# Designing a nanobody against a pectinesterase inhibitor domain protein

Our target is a pectinesterase inhibitor domain-containing protein from the Asteraceae.

Target sequence: MLCSFLFLSIHAQTTLIHGTCEICSQQDPLVNYQFCITSLQDASGSRHADIRGLGKISIKLTQKNLTDTRSYIKNLLKNNIKKLNSYVKMRLEDCLELYSDSIADIKRAMDNYKSKHYHEANIQLSSVMEAATTCENGFKEKHKAVTLLTKRNNATFELSVIGLSIMRILQNDAN

Starting nanobody, numbered sequentially along the chain: QVQLQESGGGLVQAGGSLRLSCAASGNTSSLFIMGWYRQAPGKEREFVAAILRSGSTKYADSVKGRFTISRDNAKNTVYLQMNSLKPEDTAVYYCASMHLGYWGQGTQVTVSS

Here is the predicted structure of the unmutated complex.
């Protein structure tokens, strides 16, 4: 067996992100365990964050994905206007509005999260999550799937659900 | 505050169908994700199905193809249509607001062989 001090130290560092993602995915079927692990492990500062810090990181990652996706949509509309059929163009414009509104929501969610106003942060982050699914569902014509934004919408959804799940843990502990 | 009330449980023979309802009251504008869970005697509570306000759904593998979750946002009601019921589906079924922590009291579903 490994030395107890080294084993406990490695186990403690390894288990916080893994333990948080395990609890979240066990309590919340919308949390993807592996996505939770990889996204949090790749984030700057996550190795030393407590559970509340991991929630803050999840909101930061969501905000970055929102701003990146809004820019991506703007570029698609600007650079491909004549190549897009009217249905796809209209759905991209719908998504641009949804992502623009979500950027405002995620900023308010971060402020409320920092202030431990978790109920308000939850509502704002849930609205961001819903915007991603609304954007994606808009592309589901009955006979043709459009996947232009699918990876980005999925990232928005999964990152926001991590934050929502962590806030659930924090609210339960506050009791 | 939100209150959730399940109804529609009962006794049914294997292969039969039941439809559960979950009526929400109170501040329902915050109910983005609603779900159904179940707990059989001596077992852990398990996820059954979820539905987002946008209409997107998720199902546990054990019920996929047999159960359908739906919602009527105007009535603040979520439904679980359960078809091709098996004795293994016997449990107390709970409606829940995901991420906000509201739970109903549960409704018993018993599937006899």
């Amino acid at each position: 067996m490994l030395c107890s001090f080294l084993f406990l130290s490695i186990h403690a560092q390894t288990t916080l992100i893994h333990g948080t993602c395990e609890i979240c995915s066990q309590q919340d079927p919308l949390v993807n365990y592996q996505f939770c692990i990889t996204s949090l492990q790749d984030a700057s500062g996550s190795r030393h964050a407590d559970i509340r810090g991991l929630g803050k990181i999840s909101i930061k990652l969501t905000q970055k994905n929102l701003t990146d996706t809004r820019s991506y949509i703007k570029n698609l509309l600007k650079n491909n206007i004549k190549k897009l059929n009217s249905y796809v163009k209209m759905r991209l414009e719908d998504c641009l509005e949804l992502y623009s509104d979500s950027i405002a929501d995620i900023k308010r969610a971060m402020d409320n999260y920092k202030s431990k106003h978790y109920h308000e942060a939850n509502i704002q982050l849930s609205s961001v999550m819903e915007a991603a699914t609304t954007c994606e569902n808009g592309f589901k014509e009955k006979h043709k799937a459009v996947t232009l934004l699918t990876k980005r919408n999925n990232a928005t959804f999964e990152l926001s659900v991590i934050g929502l799940s962590i806030m659930r843990i924090l609210q339960n502990d506050a009791n | 505050q939100v209150q959730l009330q399940e109804s529609g449980g009962g006794l049914v023979q294997a292969g039969g169908s039941l439809r559960l309802s979950c009526a929400a009251s109170g501040n329902t504008s915050s109910l983005f994700i609603m779900g159904w869970y179940r707990q059989a005697p001596g077992k852990e509570r398990e996820f059954v199905a979820a539905i987002l306000r946008s209409g997107s759904t998720k199902y546990a593998d054990s019920v996929k193809g047999r159960f359908t979750i739906s919602r009527d946002n105007a009535k603040n009601t979520v439904y679980l249509q359960m078809n091709s019921l098996k004795p293994e589906d016997t449990a107390v079924y709970y409606c829940a607001s995901m991420h906000l922590g509201y739970w109903g009291q549960g409704t018993q579903v018993t599937v006899s062989s």

Every structure and binding outcome here is a computed prediction, with no affinity measurement behind it.

## F32Y

We begin in the nanobody's CDR1 with F32Y, where the phenylalanine lies against target I123, S126, S127 and E130. The mutant ranks about the same, so the starting sequence remains our working design. Tyrosine keeps those contacts except I123, while binder S56 loses its hydrogen bond to target N137. The extra hydroxyl seems tolerated, with no net benefit.

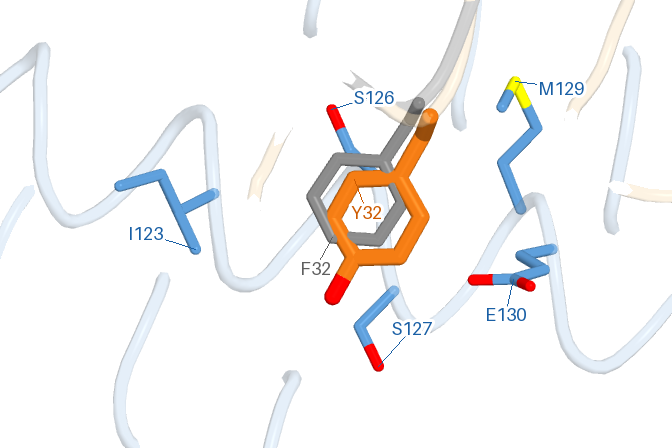
F32Y beside target I123, S126, S127 and E130, with the old side chain gray, the new one orange and target residues blue. Each close-up shows one of several predicted models, with close polar atoms joined by dashes; the text goes by what most predictions agree on, which may be fewer bonds.

## F32H and L52N

Now we pair F32H with L52N, replacing a CDR2 leucine that rests on target T133 and F157. This mutant ranks lower, and we set it aside. H32 reaches only S126 and E130 on the target. N52 touches E130 and hydrogen-bonds to T133 but leaves F157, and binder R53 loses its salt bridge to E130. The new polar contacts may not repay the lost packing.

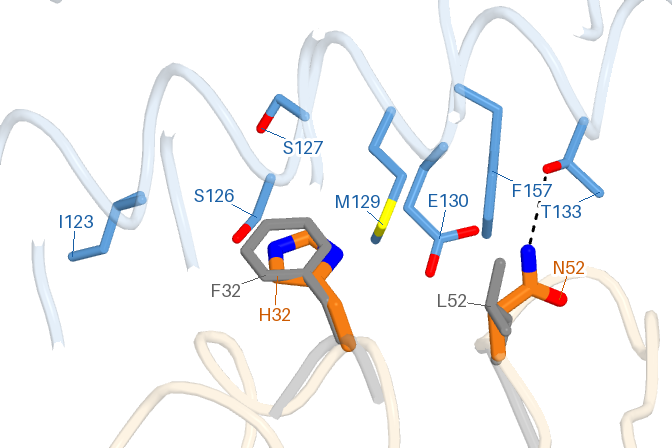
F32H and L52N, with target S126, E130, T133 and F157.

## K58T and H99I

Next come K58T and H99I. In CDR2, K58 touches target P29 and L30 and hydrogen-bonds to the P29 backbone. In CDR3, H99 contacts target L164 and hydrogen-bonds to D28 through its side chain and N122 through its backbone.

Together, the changes are predicted to diminish binding sharply, and we keep neither. No reliable bound arrangement emerges, so there are no new contacts to read. Isoleucine cannot hydrogen-bond to D28, but shortening the lysine could matter too.

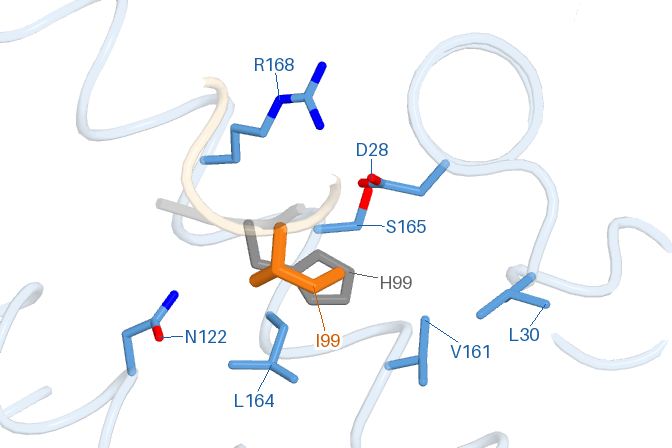
H99I, with target D28, L30, N122 and L164.

## S54A and H99Y

With H99Y, we again replace the histidine beside target D28 and L164, while S54A removes a CDR2 hydroxyl bonded to target T133. The mutant is predicted to bind more tightly and becomes the working design.

Y99 preserves the histidine's hydrogen bonds and also reaches target L30. A54 sits against T133, its backbone bonding to target N137. A larger ring that can still donate a hydrogen bond plausibly suits this partly acidic, partly hydrophobic site, though either change could supply the gain.

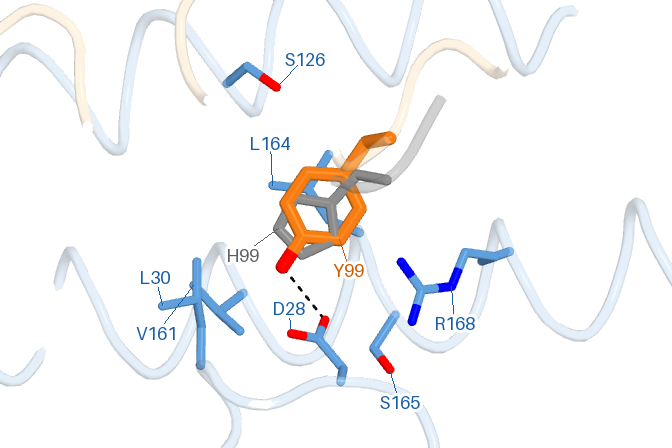
H99Y, with target D28, L30, L164 and R168.

## Y99F

What does that tyrosine's hydroxyl contribute? Y99F removes it from a ring that contacts target D28, L30 and L164. The change is predicted to destabilize the complex, so tyrosine stays. Phenylalanine picks up target V161 and S165 but gives up L30 and the D28 hydrogen bond, and binder M98 slips off target P29. We can infer that the hydroxyl helps anchor this loop.

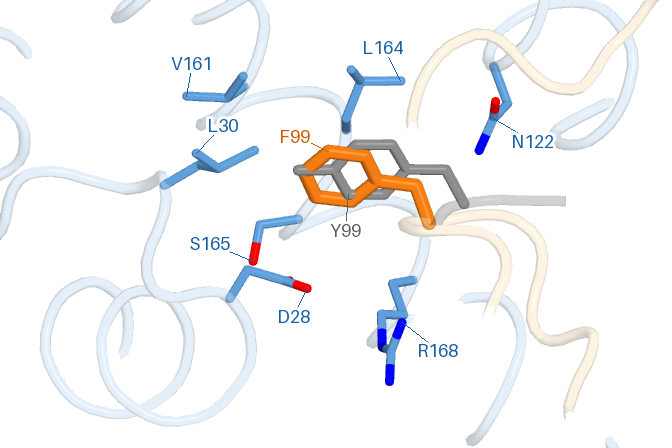
Y99F, with target D28, V161, L164 and S165.

## A54L

A54L enlarges the alanine that meets target T133 and bonds through its backbone to N137. It ranks worse, and we retain alanine. Leucine touches target T134 instead, losing both earlier interactions. Its bulk probably keeps CDR2 from settling close to the helix.

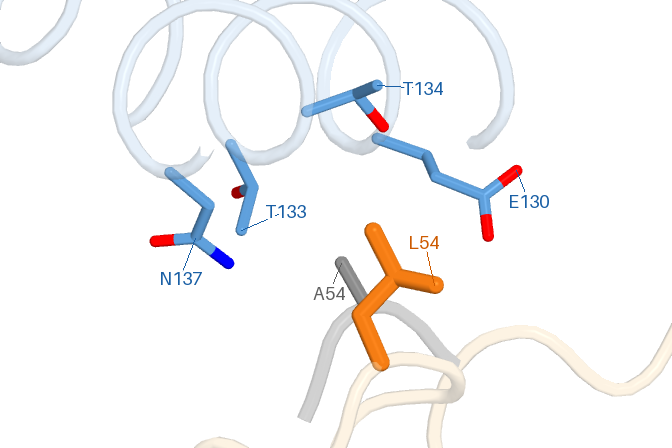
A54L, with target T133, T134 and N137.

## Y99W and L100I

Back in CDR3, Y99W replaces the tyrosine bonded to target D28, and L100I alters a leucine that only grazes target H119, N122 and I123. This mutant is predicted to bind much more weakly and is dropped.

I100 remains just as peripheral. W99 spreads onto target V161 and S165 but makes no hydrogen bond to D28. That echoes phenylalanine, suggesting that extra packing cannot replace the bond, although L100I may share the cost.

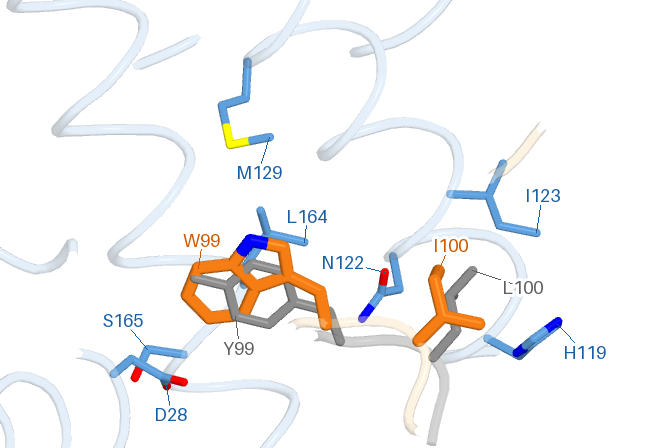
Y99W and L100I, with target D28, H119, N122, I123 and L164.

## S30I

S30I changes a CDR1 serine that lies against target I123. On its own, it is predicted to boost binding, and it joins the working design. The new isoleucine has the same partner, but a branched hydrocarbon probably covers that hydrophobic side chain better than a small, polar serine does.

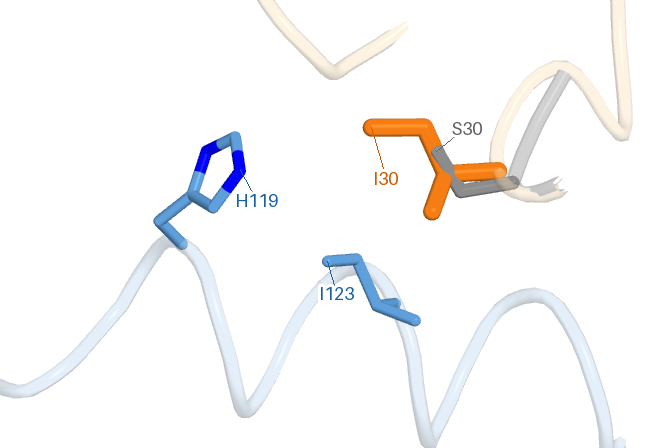
S30I, with target H119 and I123.

## R53I and M98N

Here we combine R53I in CDR2 with M98N in CDR3. The arginine rests on target E130, while the methionine touches target P29 and bonds through its backbone to R168. The mutant ranks far lower, so both original residues stay.

I53 still meets E130 and adds a backbone hydrogen bond, but offers the glutamate no positive charge. N98 keeps the R168 bond and loses P29. Lost charge pairing, lost hydrophobic contact or both could be responsible.

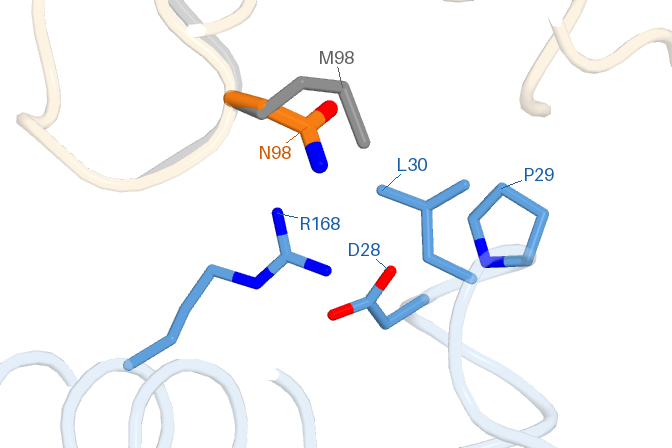
M98N, with target D28, P29, L30 and R168.

## L52N and Y102Q

L52N returns, this time with Y102Q in CDR3. In the working design, L52 covers target M129, T133 and F157, whereas Y102 merely brushes target H119. The pair is predicted to destabilize the complex severely, and we discard it.

N52 hydrogen-bonds to T133 but leaves M129 and F157. Q102 finds no lasting partner, and binder Y99 loses a contact with target R168. Both mutants carrying N52 fall back, which suggests a hydrophobic preference here, though neither tests it alone.

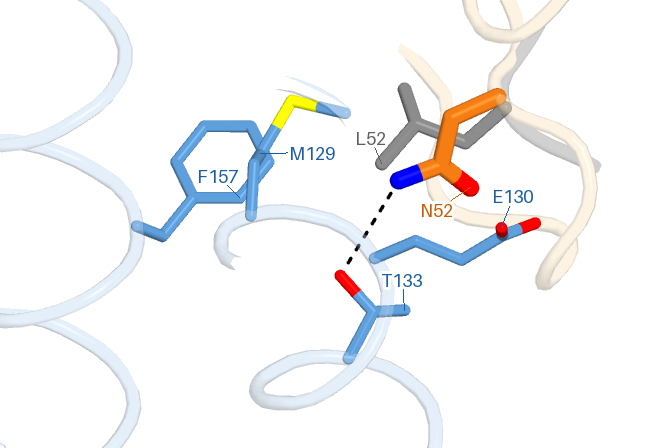
L52N, with target M129, T133 and F157.

## F32N and Y99K

F32N and Y99K replace two aromatic rings at once. F32 lies along target S126, S127 and E130, while Y99 bonds to target D28 and contacts L30, L164 and R168. The result ranks far worse and is not kept. The modelled complex is too uncertain to assign contacts. Lysine could in principle pair with D28, but neither replacement offers a ring's broad surface.

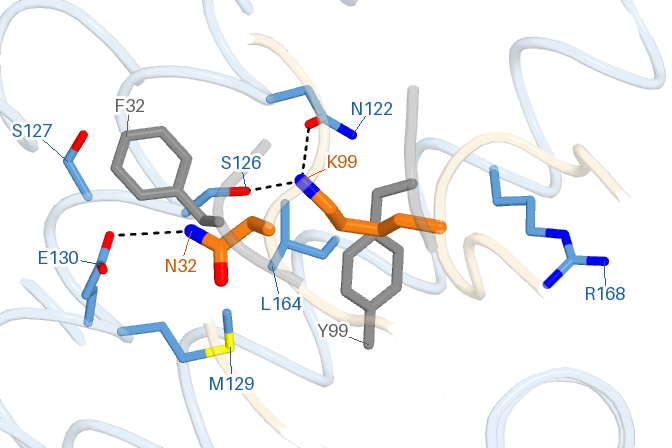
Y99K and F32N, with target N122, S126, E130, L164 and R168.

## F32G and Y99H

At the same positions, F32G removes the ring beside target S126, S127 and E130, and Y99H restores the original histidine beside D28. Predicted binding diminishes greatly, so the working design stands.

G32 scarcely reaches E130. H99 keeps the hydrogen bonds to target D28 and N122 but misses L30 and R168. Those bonds apparently are not enough when packing shrinks at both positions.

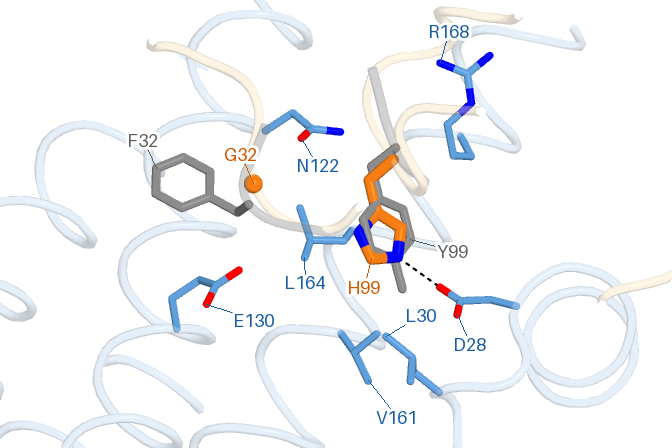
Y99H and F32G, with target D28, L30, N122, E130 and R168.

## I33V and Y102R

I33V trims a CDR1 residue touching target L30 and M129, and Y102R replaces the tyrosine at the fringe of target H119. The ranking hardly moves, and we carry neither forward. V33 keeps M129 but loses L30, and R102 has no consistent target contact. Hydrogen bonds gained elsewhere, from CDR2 to target E130 and P29, may offset the loss.

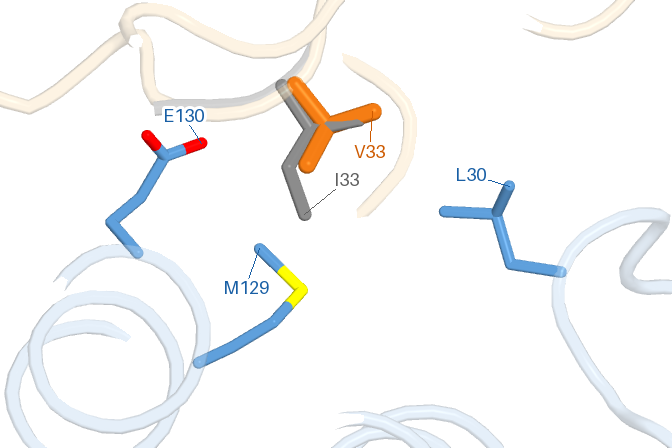
I33V, with target L30, M129 and E130.

## L52M

With L52M, we revisit the leucine over target M129, T133 and F157. Predicted binding is essentially unchanged, so leucine remains. Methionine covers the same residues, although binder Y99 loses target R168. This patch seems to accept either of these similarly sized hydrophobic side chains.

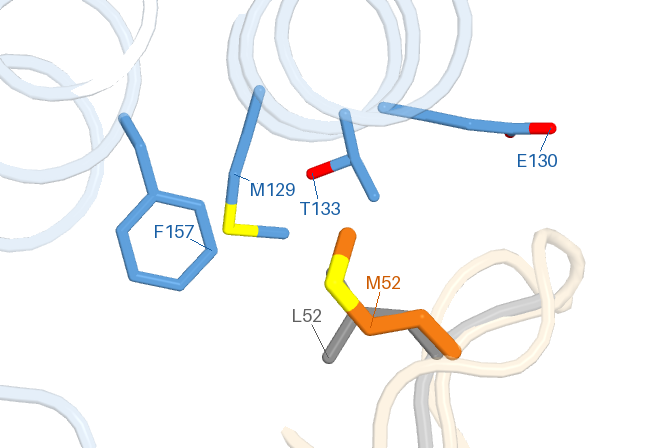
L52M, with target M129, T133 and F157.

## F32Y and S56I

We now repeat F32Y, beside target S126, S127 and E130, together with S56I in CDR2. In the working design, S56 only skims target T133 and N137. The mutant ranks about level and is not adopted. Y32 keeps the ring's contacts and I56 settles on T133, while binder I33 loses target L30. Added packing at position 56 appears to bring little net gain.

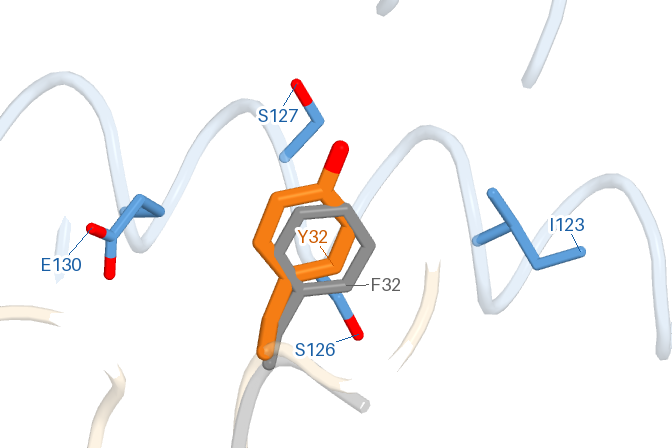
F32Y, with target S126, S127 and E130.

## F32Y and S56N

Now F32Y, at that same stretch of helix, accompanies S56N, which replaces the serine loosely facing target T133 and N137. This mutant is predicted to bind more tightly, and both changes enter the working design.

Y32 again keeps the ring's contacts. N56 rests on T133 and hydrogen-bonds to N137, even as binder I33 and L52 lose target L30 and F157, respectively. Only position 56 differs from the previous mutant, so the advantage points to asparagine, probably through its amide pairing with N137.

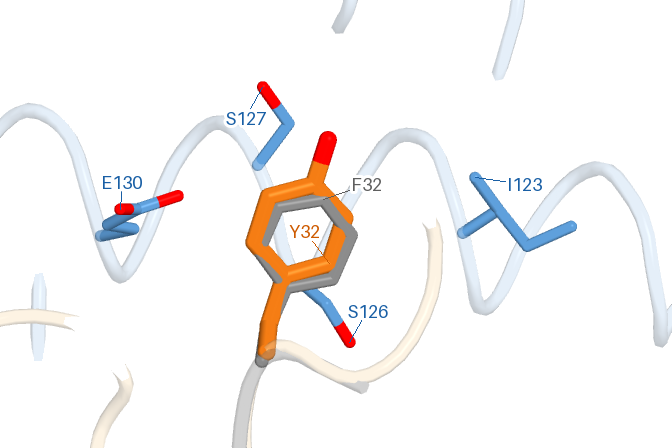
F32Y, with target I123, S126, S127 and E130.

## The resulting design

Our best design carries S30I, F32Y, S54A, S56N and H99Y. It ranks far higher than the start, and its interface is predicted with confidence.

Final nanobody: QVQLQESGGGLVQAGGSLRLSCAASGNTSILYIMGWYRQAPGKEREFVAAILRAGNTKYADSVKGRFTISRDNAKNTVYLQMNSLKPEDTAVYYCASMYLGYWGQGTQVTVSS

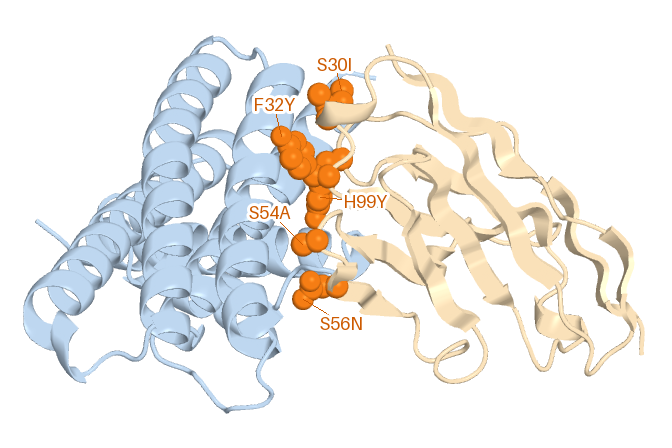
The whole final complex, with the target pale blue, the binder pale orange and side chains that differ from the start as orange spheres.

## What this target wants from a binder

The predictions favor a binder that spans the target's helical face and the neighboring D28–L30 loop. Binder position 99 looks central: tyrosine hydrogen-bonds to target D28 while lying against L164 and R168. Beside it, binder M98, F47 and K58 surround target P29.

Along the helix, they favor isoleucine at binder position 30 against target I123, and phenylalanine or tyrosine at 32 over S126, S127 and E130. In CDR2, the preferred pattern is leucine or methionine at 52 against target M129 and T133, a small residue at 54, and asparagine at 56 for N137. Binder R53, which forms a salt bridge with target E130, looks worth retaining.

The predictions discourage bulk at 54 and losing the D28 hydrogen bond at 99. Less certainly, since these changes come only in pairs, they also disfavor small or strongly polar replacements at 32, asparagine at 52 or 98, and removing the positive charges at 53 and 58.